# Mutating a nanobody against an ASCH domain protein

The starting design is a 112-residue nanobody, and the models give it no settled way of sitting on its target, an ASCH domain-containing protein from Micrococcales. All structures and binding effects here are computed, not measured.

Target sequence: MPVQQQVIEFHPRHRAAVLNGTKTLTVRWNEAITVGAAWLAFDPAGREMLDGVVLKIQRFPLNKLTAAAVRAPENTDMAEYVRQLRENYYPSMPTDALLDVVHFRIQGPQHR

Starting nanobody: EVQLVESGGGLVQAGGSLRLSCVASGIIIGNNPIAWYRQPPGNERDWVATIRSRGIYYADSVKGRFTVSRDNAKNTLYLQMNSLEPEDTATYYCWDMNSRIWGQGTLVTVSS

Predicted structure:
């Protein structure tokens, strides 16, 4: 029974932090992410997906992205942050790109 | 309604090459995370490769021999298979991660 629901993919190293709630934000470009339910995936095969929800999306021009917006230390070199984002994930990202700061959480049963 | 149709399978000698196609309808392939899987006779489906917005990923057993590409004008995903071995014999499927829809598969038989 396929239910169409967006998938947000993470590097496997982020699984523990997403599960325990310490990672609740991700920066994306040119990905069709919307507010609402989302599967959170940590491996390329898609064998494991966790229930999540996108709570809000804030959009920033590249040159207006602040350390506060991405929950980085206040003296973070944001030009270097953007450079690494481009090099690691989005080599075709233009200089006038709009970045999405995606706020999310894992969605699961309440724990005692 | 999402539909994926694989084609291009057939009988090929070991060392040969084959290109599979996965034509999508009801979605625009675009940046959707889409995977190739294969099911050897009598075995479970094995992950082969995934294309997504942040990169293309391959199972170790096919790295260097298989290449994924897509043609957005034709809404088609390709799997180029080179240096085929008898162990590559399987029914090959594409799988759209967002909708969780599988194609019906295309059979590849590699003779020794």
């Amino acid at each position: 029974m396929p239910v169409q629901q967006q998938v947000i993919e993470f590097h496997p190293r982020h699984r523990a932090a997403v599960l325990n709630g310490t990672k609740t934000l991700t920066v994306r470009w040119n990905e069709a992410i919307t507010v609402g339910a989302a599967w959170l995936a940590f491996d390329p095969a898609g064998r494991e997906m966790l229930d999540g929800v996108v709570l809000k999306i804030q959009r920033f021009p590249l040159n207006k992205l602040t350390a506060a917006a991405v929950r980085a230390p206040e003296n973070t070199d944001m030009a270097e942050y953007v450079r690494q984002l481009r090099e690691n994930y989005y080599p075709s990202m233009p200089t006038d790109a709009l970045l999405d700061v995606v706020h999310f959480r894992i969605q699961g049963p309440q724990h005692r | 309604e999402v539909q994926l149709v694989e084609s291009g399978g057939g009988l090929v000698q070991a060392g040969g090459s084959l290109r599979l196609s996965c034509v999508a309808s009801g979605i625009i392939i675009g940046n959707n995370p889409i995977a190739w899987y294969r099911q050897p006779p009598g075995n479970e489906r094995d992950w082969v490769a995934t294309i997504r917005s942040r990169g293309i990923y391959y199972a170790d057993s096919v790295k260097g021999r298989f290449t994924v590409s897509r043609d957005n004008a034709k809404n088609t995903l390709y799997l180029q298979m080179n240096s085929l071995e008898p162990e590559d014999t399987a029914t090959y499927y594409c799988w759209d991660m967002n909708s969780r829809i599988w194609g019906q598969g295309t059979l590849v038989t590699v003779s020794s």

Residues are numbered sequentially along each chain, without an antibody numbering scheme. Every mutation is in the nanobody, and each mutant is compared with its parent, the best design up to that point.

## 1. Positions 53 and 57

We begin in CDR2, changing serine 53 to proline and tyrosine 57 to phenylalanine. With the parent unplaced, neither original residue has a known partner. The mutant is predicted to bind more weakly and is also poorly placed. Proline restricts the backbone and phenylalanine lacks tyrosine's hydroxyl, but we cannot tell which matters.

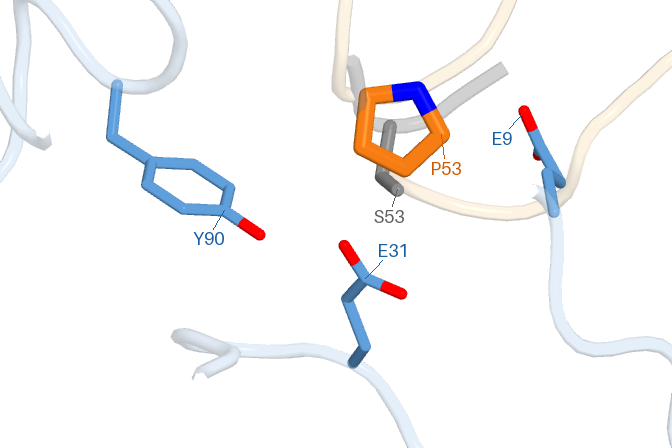
Serine 53 to proline with target Glu9, Glu31 and Tyr90, showing the old side chain in gray, the new one in orange and target residues in blue. Here and below, any dashes link polar atoms that lie close in one sampled model; the text goes by what most predictions agree on, which may be fewer bonds.

## 2. Position 54

A single CDR2 mutation takes arginine 54 to glycine. The arginine has no contacts we can trust. Predicted affinity falls, and the orientation stays uncertain. Glycine removes a positive charge and loosens the backbone, either of which could be responsible.

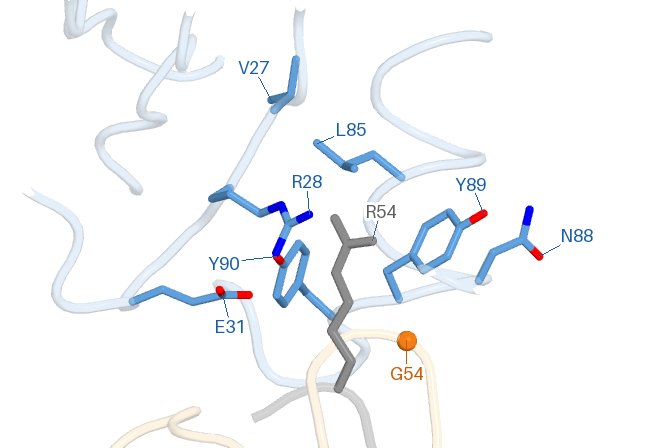
Arginine 54 to glycine, with target residues including Arg28, Glu31, Tyr89 and Tyr90.

## 3. Positions 54 and 100

This mutant pairs arginine 54 to lysine with arginine 100 to tyrosine in CDR3, both residues without assigned partners. It scores below the parent. One site keeps its charge and the other becomes aromatic, but there is no dependable interface in which to judge either.

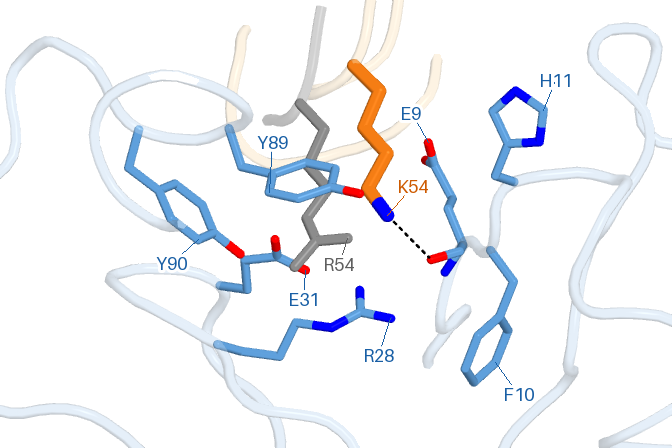
Arginine 54 to lysine, with target residues including Glu9, Arg28, Glu31 and Tyr90.

## 4. Positions 50 and 97

Next come threonine 50 to tryptophan in CDR2 and methionine 97 to valine in CDR3. What the originals touch is unresolved. The result is expected to be a weaker binder. Offering a large aromatic surface while shortening the methionine leaves the nanobody without a clear site.

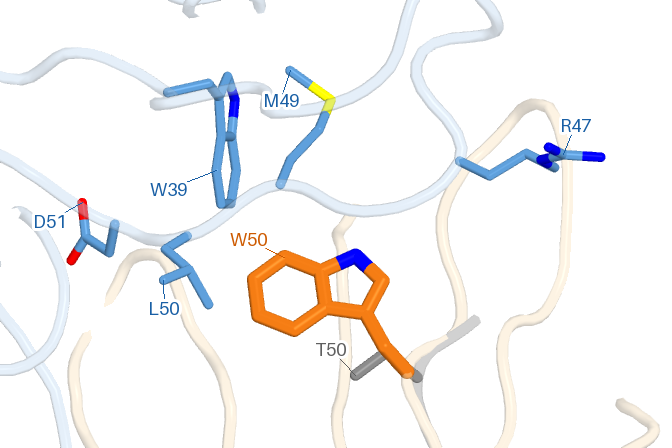
Threonine 50 to tryptophan with target Trp39, Arg47 and Met49, the old binder overlaid on the new pose.

## 5. Positions 31 and 99

Two polar residues of unknown role turn hydrophobic: asparagine 31 to leucine in CDR1 and serine 99 to leucine in CDR3. Predicted binding is reduced. Leucine generally pays off when it can be buried, and no convincing placement emerges to show that happening.

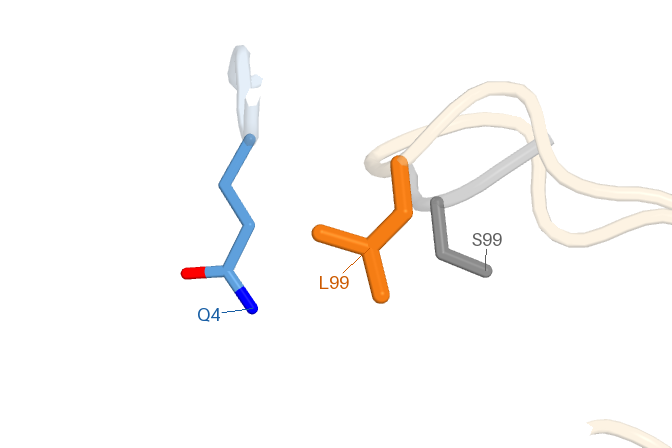
Serine 99 to leucine, shown with target Gln4.

## 6. Position 97

Here the only mutation is methionine 97 to glycine, again with no established contact to go on. The mutant scores below its parent and remains unplaced. Losing hydrophobic surface from CDR3 is a possible reason.

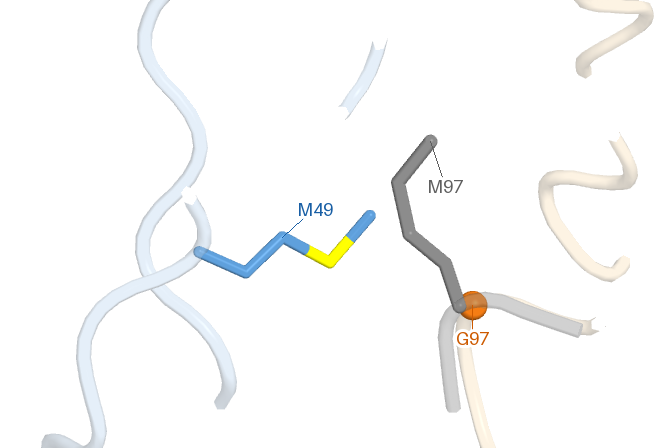
Methionine 97 to glycine with target Met49, the old binder superimposed on the new pose.

## 7. Positions 53 and 99

Serine 53 to asparagine is combined with serine 99 to lysine. Neither serine can be assigned a target neighbor. Predicted affinity falls with these longer polar side chains, and the model is too uncertain to say why.

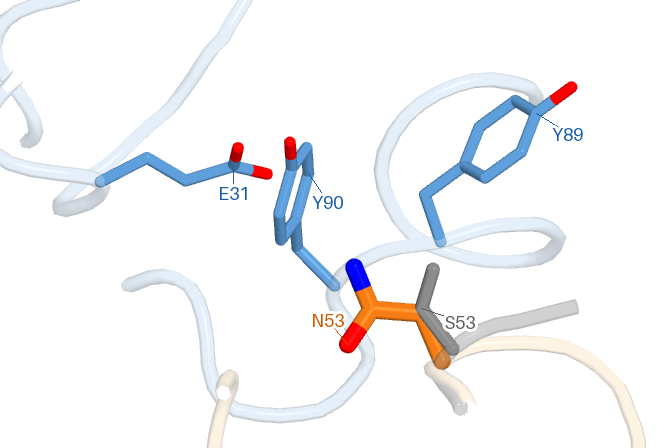
Serine 53 to asparagine with target Glu31, Tyr89 and Tyr90, the old binder overlaid on the new pose.

## 8. Positions 53 and 54

Adjacent CDR2 residues, both lacking defined contacts, change together: serine 53 to alanine and arginine 54 to tyrosine. This nanobody is predicted to bind more weakly. The loop gives up a hydroxyl and a charge for an aromatic ring, without settling anywhere on the target.

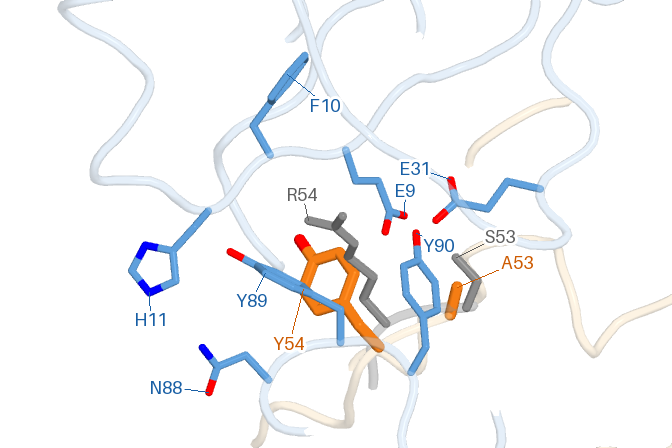
Serine 53 to alanine and arginine 54 to tyrosine, with target residues including Glu9, His11, Glu31 and Tyr90.

## 9. Positions 31 and 101

Opposite charges enter through asparagine 31 to aspartate in CDR1 and isoleucine 101 to arginine in CDR3. The parent gives no reliable picture of either site. We get what is expected to be a weaker binder, with no identifiable partner for either charge.

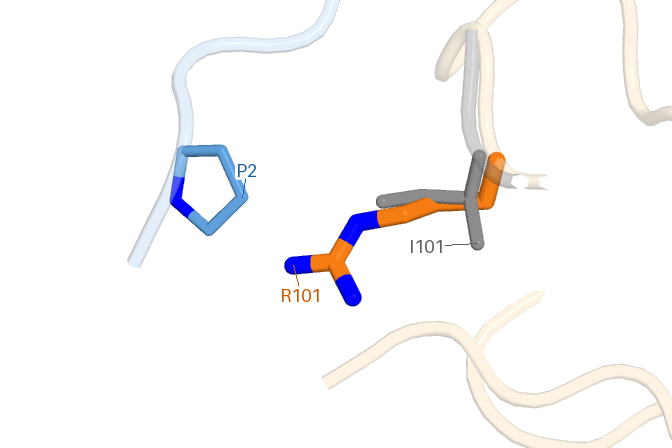
Isoleucine 101 to arginine, shown with target Pro2.

## 10. Positions 53 and 54

Serine 53 to alanine now accompanies arginine 54 to lysine, the original contacts still being unknown. Predicted binding is reduced and the pose unresolved. Keeping a positive charge at 54 is not enough to make this pair acceptable. The starting design remains the parent.

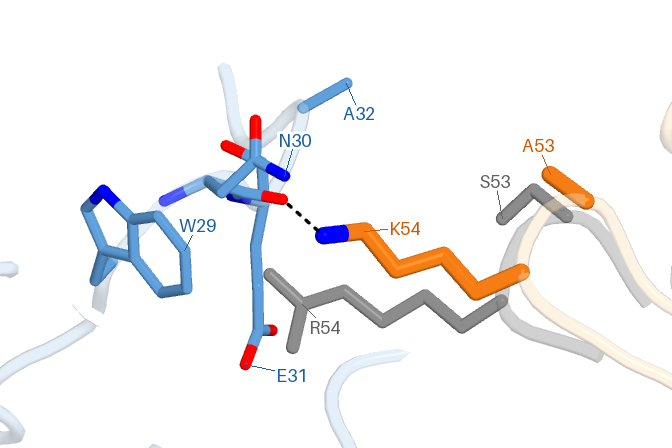
Serine 53 to alanine and arginine 54 to lysine with target Trp29, Asn30, Glu31 and Ala32, the old binder superimposed on the new pose.

## 11. Position 33

In CDR1 we have proline 33 to serine, at a residue with no assignable contacts. The mutant is predicted to bind much more tightly and becomes the parent.

The nanobody now takes up a defined position, yet Ser33 only grazes target strand residues Val7 and Glu9. So light a contact hardly explains so large a gain. Proline restricts backbone geometry and has no amide hydrogen to donate, so I suspect that replacing it lets the binding loops adopt a shape that suits the target.

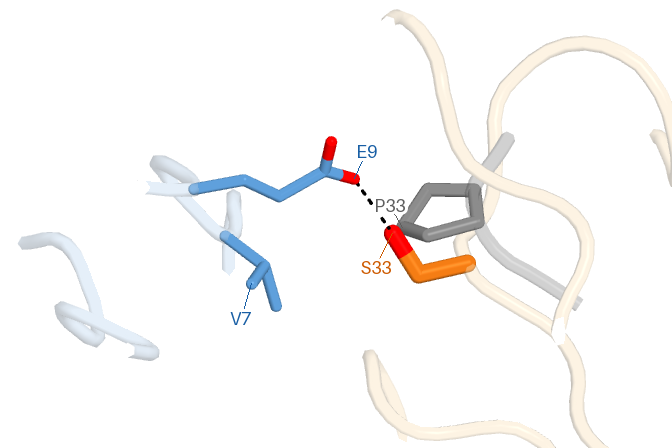
Proline 33 to serine, shown with target Val7 and Glu9.

## 12. Positions 52 and 99

This mutant carries arginine 52 to aspartate in CDR2 and serine 99 to threonine in CDR3. In the parent, Arg52 lies against target Glu9 and hydrogen-bonds to the backbone of target Asp43, while Ser99 brushes the target's Val3 and Gln4. Predicted affinity falls steeply, and the parent stays.

The defined pose is gone. Aspartate would put a negative charge near two acidic target residues, making repulsion the likeliest cause, although the threonine is not tested separately.

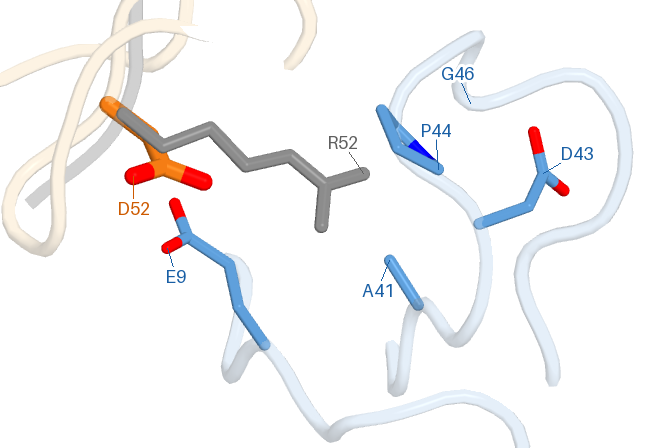
Arginine 52 to aspartate with target residues including Glu9, Asp43 and Pro44, the mutant overlaid on the parent's pose.

## 13. Position 54

The mutation is arginine 54 to asparagine. Arg54 forms a salt bridge with target Glu31 and hydrogen-bonds to the target's Tyr90 and Val27 backbone. It also packs against target Tyr89, Tyr90 and Arg28, the last bringing a like charge close. Predicted binding is essentially unchanged, so the parent is kept.

Asn54 makes no lasting contact, and the interface rearranges. The nanobody's Gly26 and Arg52 lose hydrogen bonds to target Gln4 and Asp43, and its Ser53 no longer packs on target Glu31. In exchange, Thr50 meets target Pro44, Met97 meets target Val7, and the Asn98 backbone hydrogen-bonds to target Trp39. These gains, perhaps with relief of the repulsion, may offset the losses. A well-connected residue can still be replaceable.

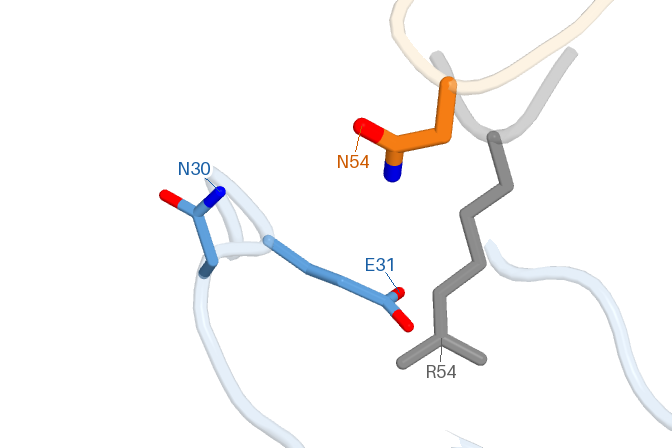
Arginine 54 to asparagine with target Asn30 and Glu31, the old binder overlaid on the new pose.

## 14. Positions 28 and 52

Isoleucine 28 to threonine in CDR1 comes with arginine 52 to tryptophan. Ile28 has no persistent target contact, whereas Arg52 has its packing on target Glu9 and its bond to the target's Asp43 backbone. The mutant scores above the parent, and both mutations are carried forward.

Thr28 also stays clear of the target. Trp52 gives up the hydrogen bond but spreads across target Glu9, Asp43 and Pro44, and the nanobody's Thr50 joins it on Pro44. Elsewhere, Gly26 loses its bond to target Gln4 and Trp95 leaves target Met49. A broad ring against proline is a plausible source of the gain, though an indirect effect of Thr28 cannot be excluded. Position 52 evidently can do without a positive charge.

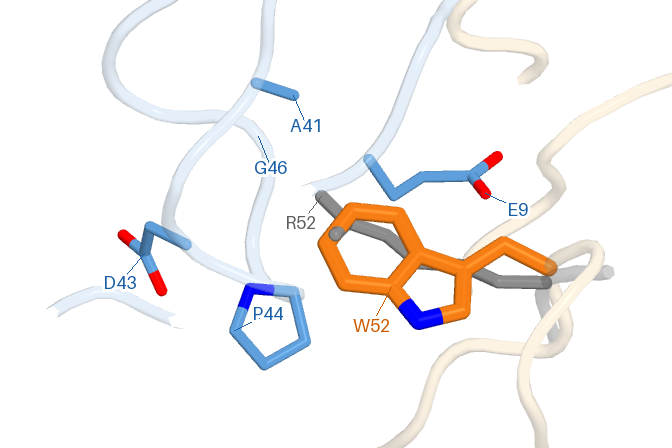
Arginine 52 to tryptophan, with target Glu9, Ala41, Asp43, Pro44 and Gly46.

## 15. Positions 34 and 100

Here isoleucine 34 to methionine in CDR1 is paired with arginine 100 to isoleucine in CDR3. Ile34 does not regularly touch the target, and Arg100 rests against target Trp39 and Met49. Predicted binding is reduced, so neither mutation is kept.

Met34 makes no regular contact either, and Ile100 keeps the arginine's partners. The nanobody's Ser33 and Trp95 gain packing on target Val7 and Met49, while its Val2 leaves target Gln4 and its Ser53 loses a hydrogen bond to target Glu31. This mixed exchange does not clearly explain the decline. Arginine's long side chain may already cover the hydrophobic patch well, or Met34 may disturb the support beneath CDR1.

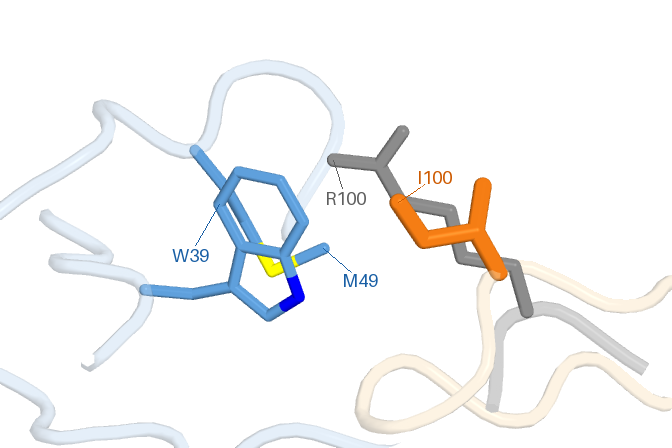
Arginine 100 to isoleucine, shown with target Trp39 and Met49.

## 16. Positions 52 and 53

Both mutations lie in CDR2: tryptophan 52 to histidine and serine 53 to histidine. Trp52 covers target Glu9, Asp43 and Pro44. Ser53 hydrogen-bonds to target Glu9 through backbone and side chain, and both bonds to and packs on target Glu31. Predicted affinity rises, and the pair is kept.

His52 retains only the packing on Glu9, and His53 only that on Glu31, so the contacts do not account for the gain. Histidine is polar and can take up a proton, which might suit a place beside glutamate, but no salt bridge is seen and neither mutation can be credited alone.

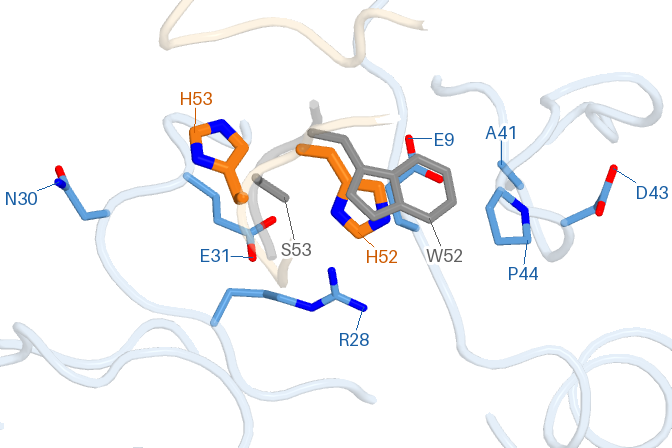
Tryptophan 52 to histidine and serine 53 to histidine, with target residues including Glu9, Glu31, Asp43 and Pro44.

## The best design

Mutant 16 is the best overall, with a confidently modelled interface and predicted binding far above that of the start. Its net mutations are isoleucine 28 to threonine, proline 33 to serine, arginine 52 to histidine and serine 53 to histidine.

Final nanobody: EVQLVESGGGLVQAGGSLRLSCVASGITIGNNSIAWYRQPPGNERDWVATIHHRGIYYADSVKGRFTVSRDNAKNTLYLQMNSLEPEDTATYYCWDMNSRIWGQGTLVTVSS

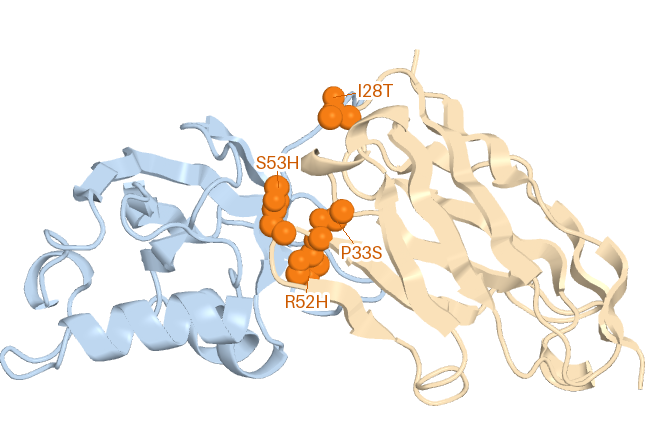
The whole final complex, with the target in pale blue, the nanobody in pale orange and side chains that differ from the start as orange spheres.

## What this target wants

The predictions most clearly favor serine over proline at nanobody position 33, where it ends up hydrogen-bonding to target Glu9. Facing target Glu9 and Glu31, they favor histidines together at 52 and 53. Arg54 reaches the target's Glu31, Tyr89 and Tyr90, though asparagine there scores about equally.

The modelled interface also relies on aromatic and hydrophobic packing. The nanobody's Trp47, Thr50 and Tyr57 gather on target Pro44, and its Trp95 lies on target Gly46. Met97 covers target Val7, Gly46 and Met49, while Arg100 rests on target Trp39 and Met49 despite the nearby charge of target Arg112. Hydrogen bonds link nanobody Gly26, Asn98, Tyr37 and Thr50 to target Gln4, Gln5, Ala45 and Pro44, respectively. Most of these positions are not tested individually.

The predictions argue against proline at 33 and, in the starting background, glycine at 54 or 97. On evidence from paired mutations only, they also disfavor an acid at 52 and give no support to replacing Arg100 simply because its partners are hydrophobic.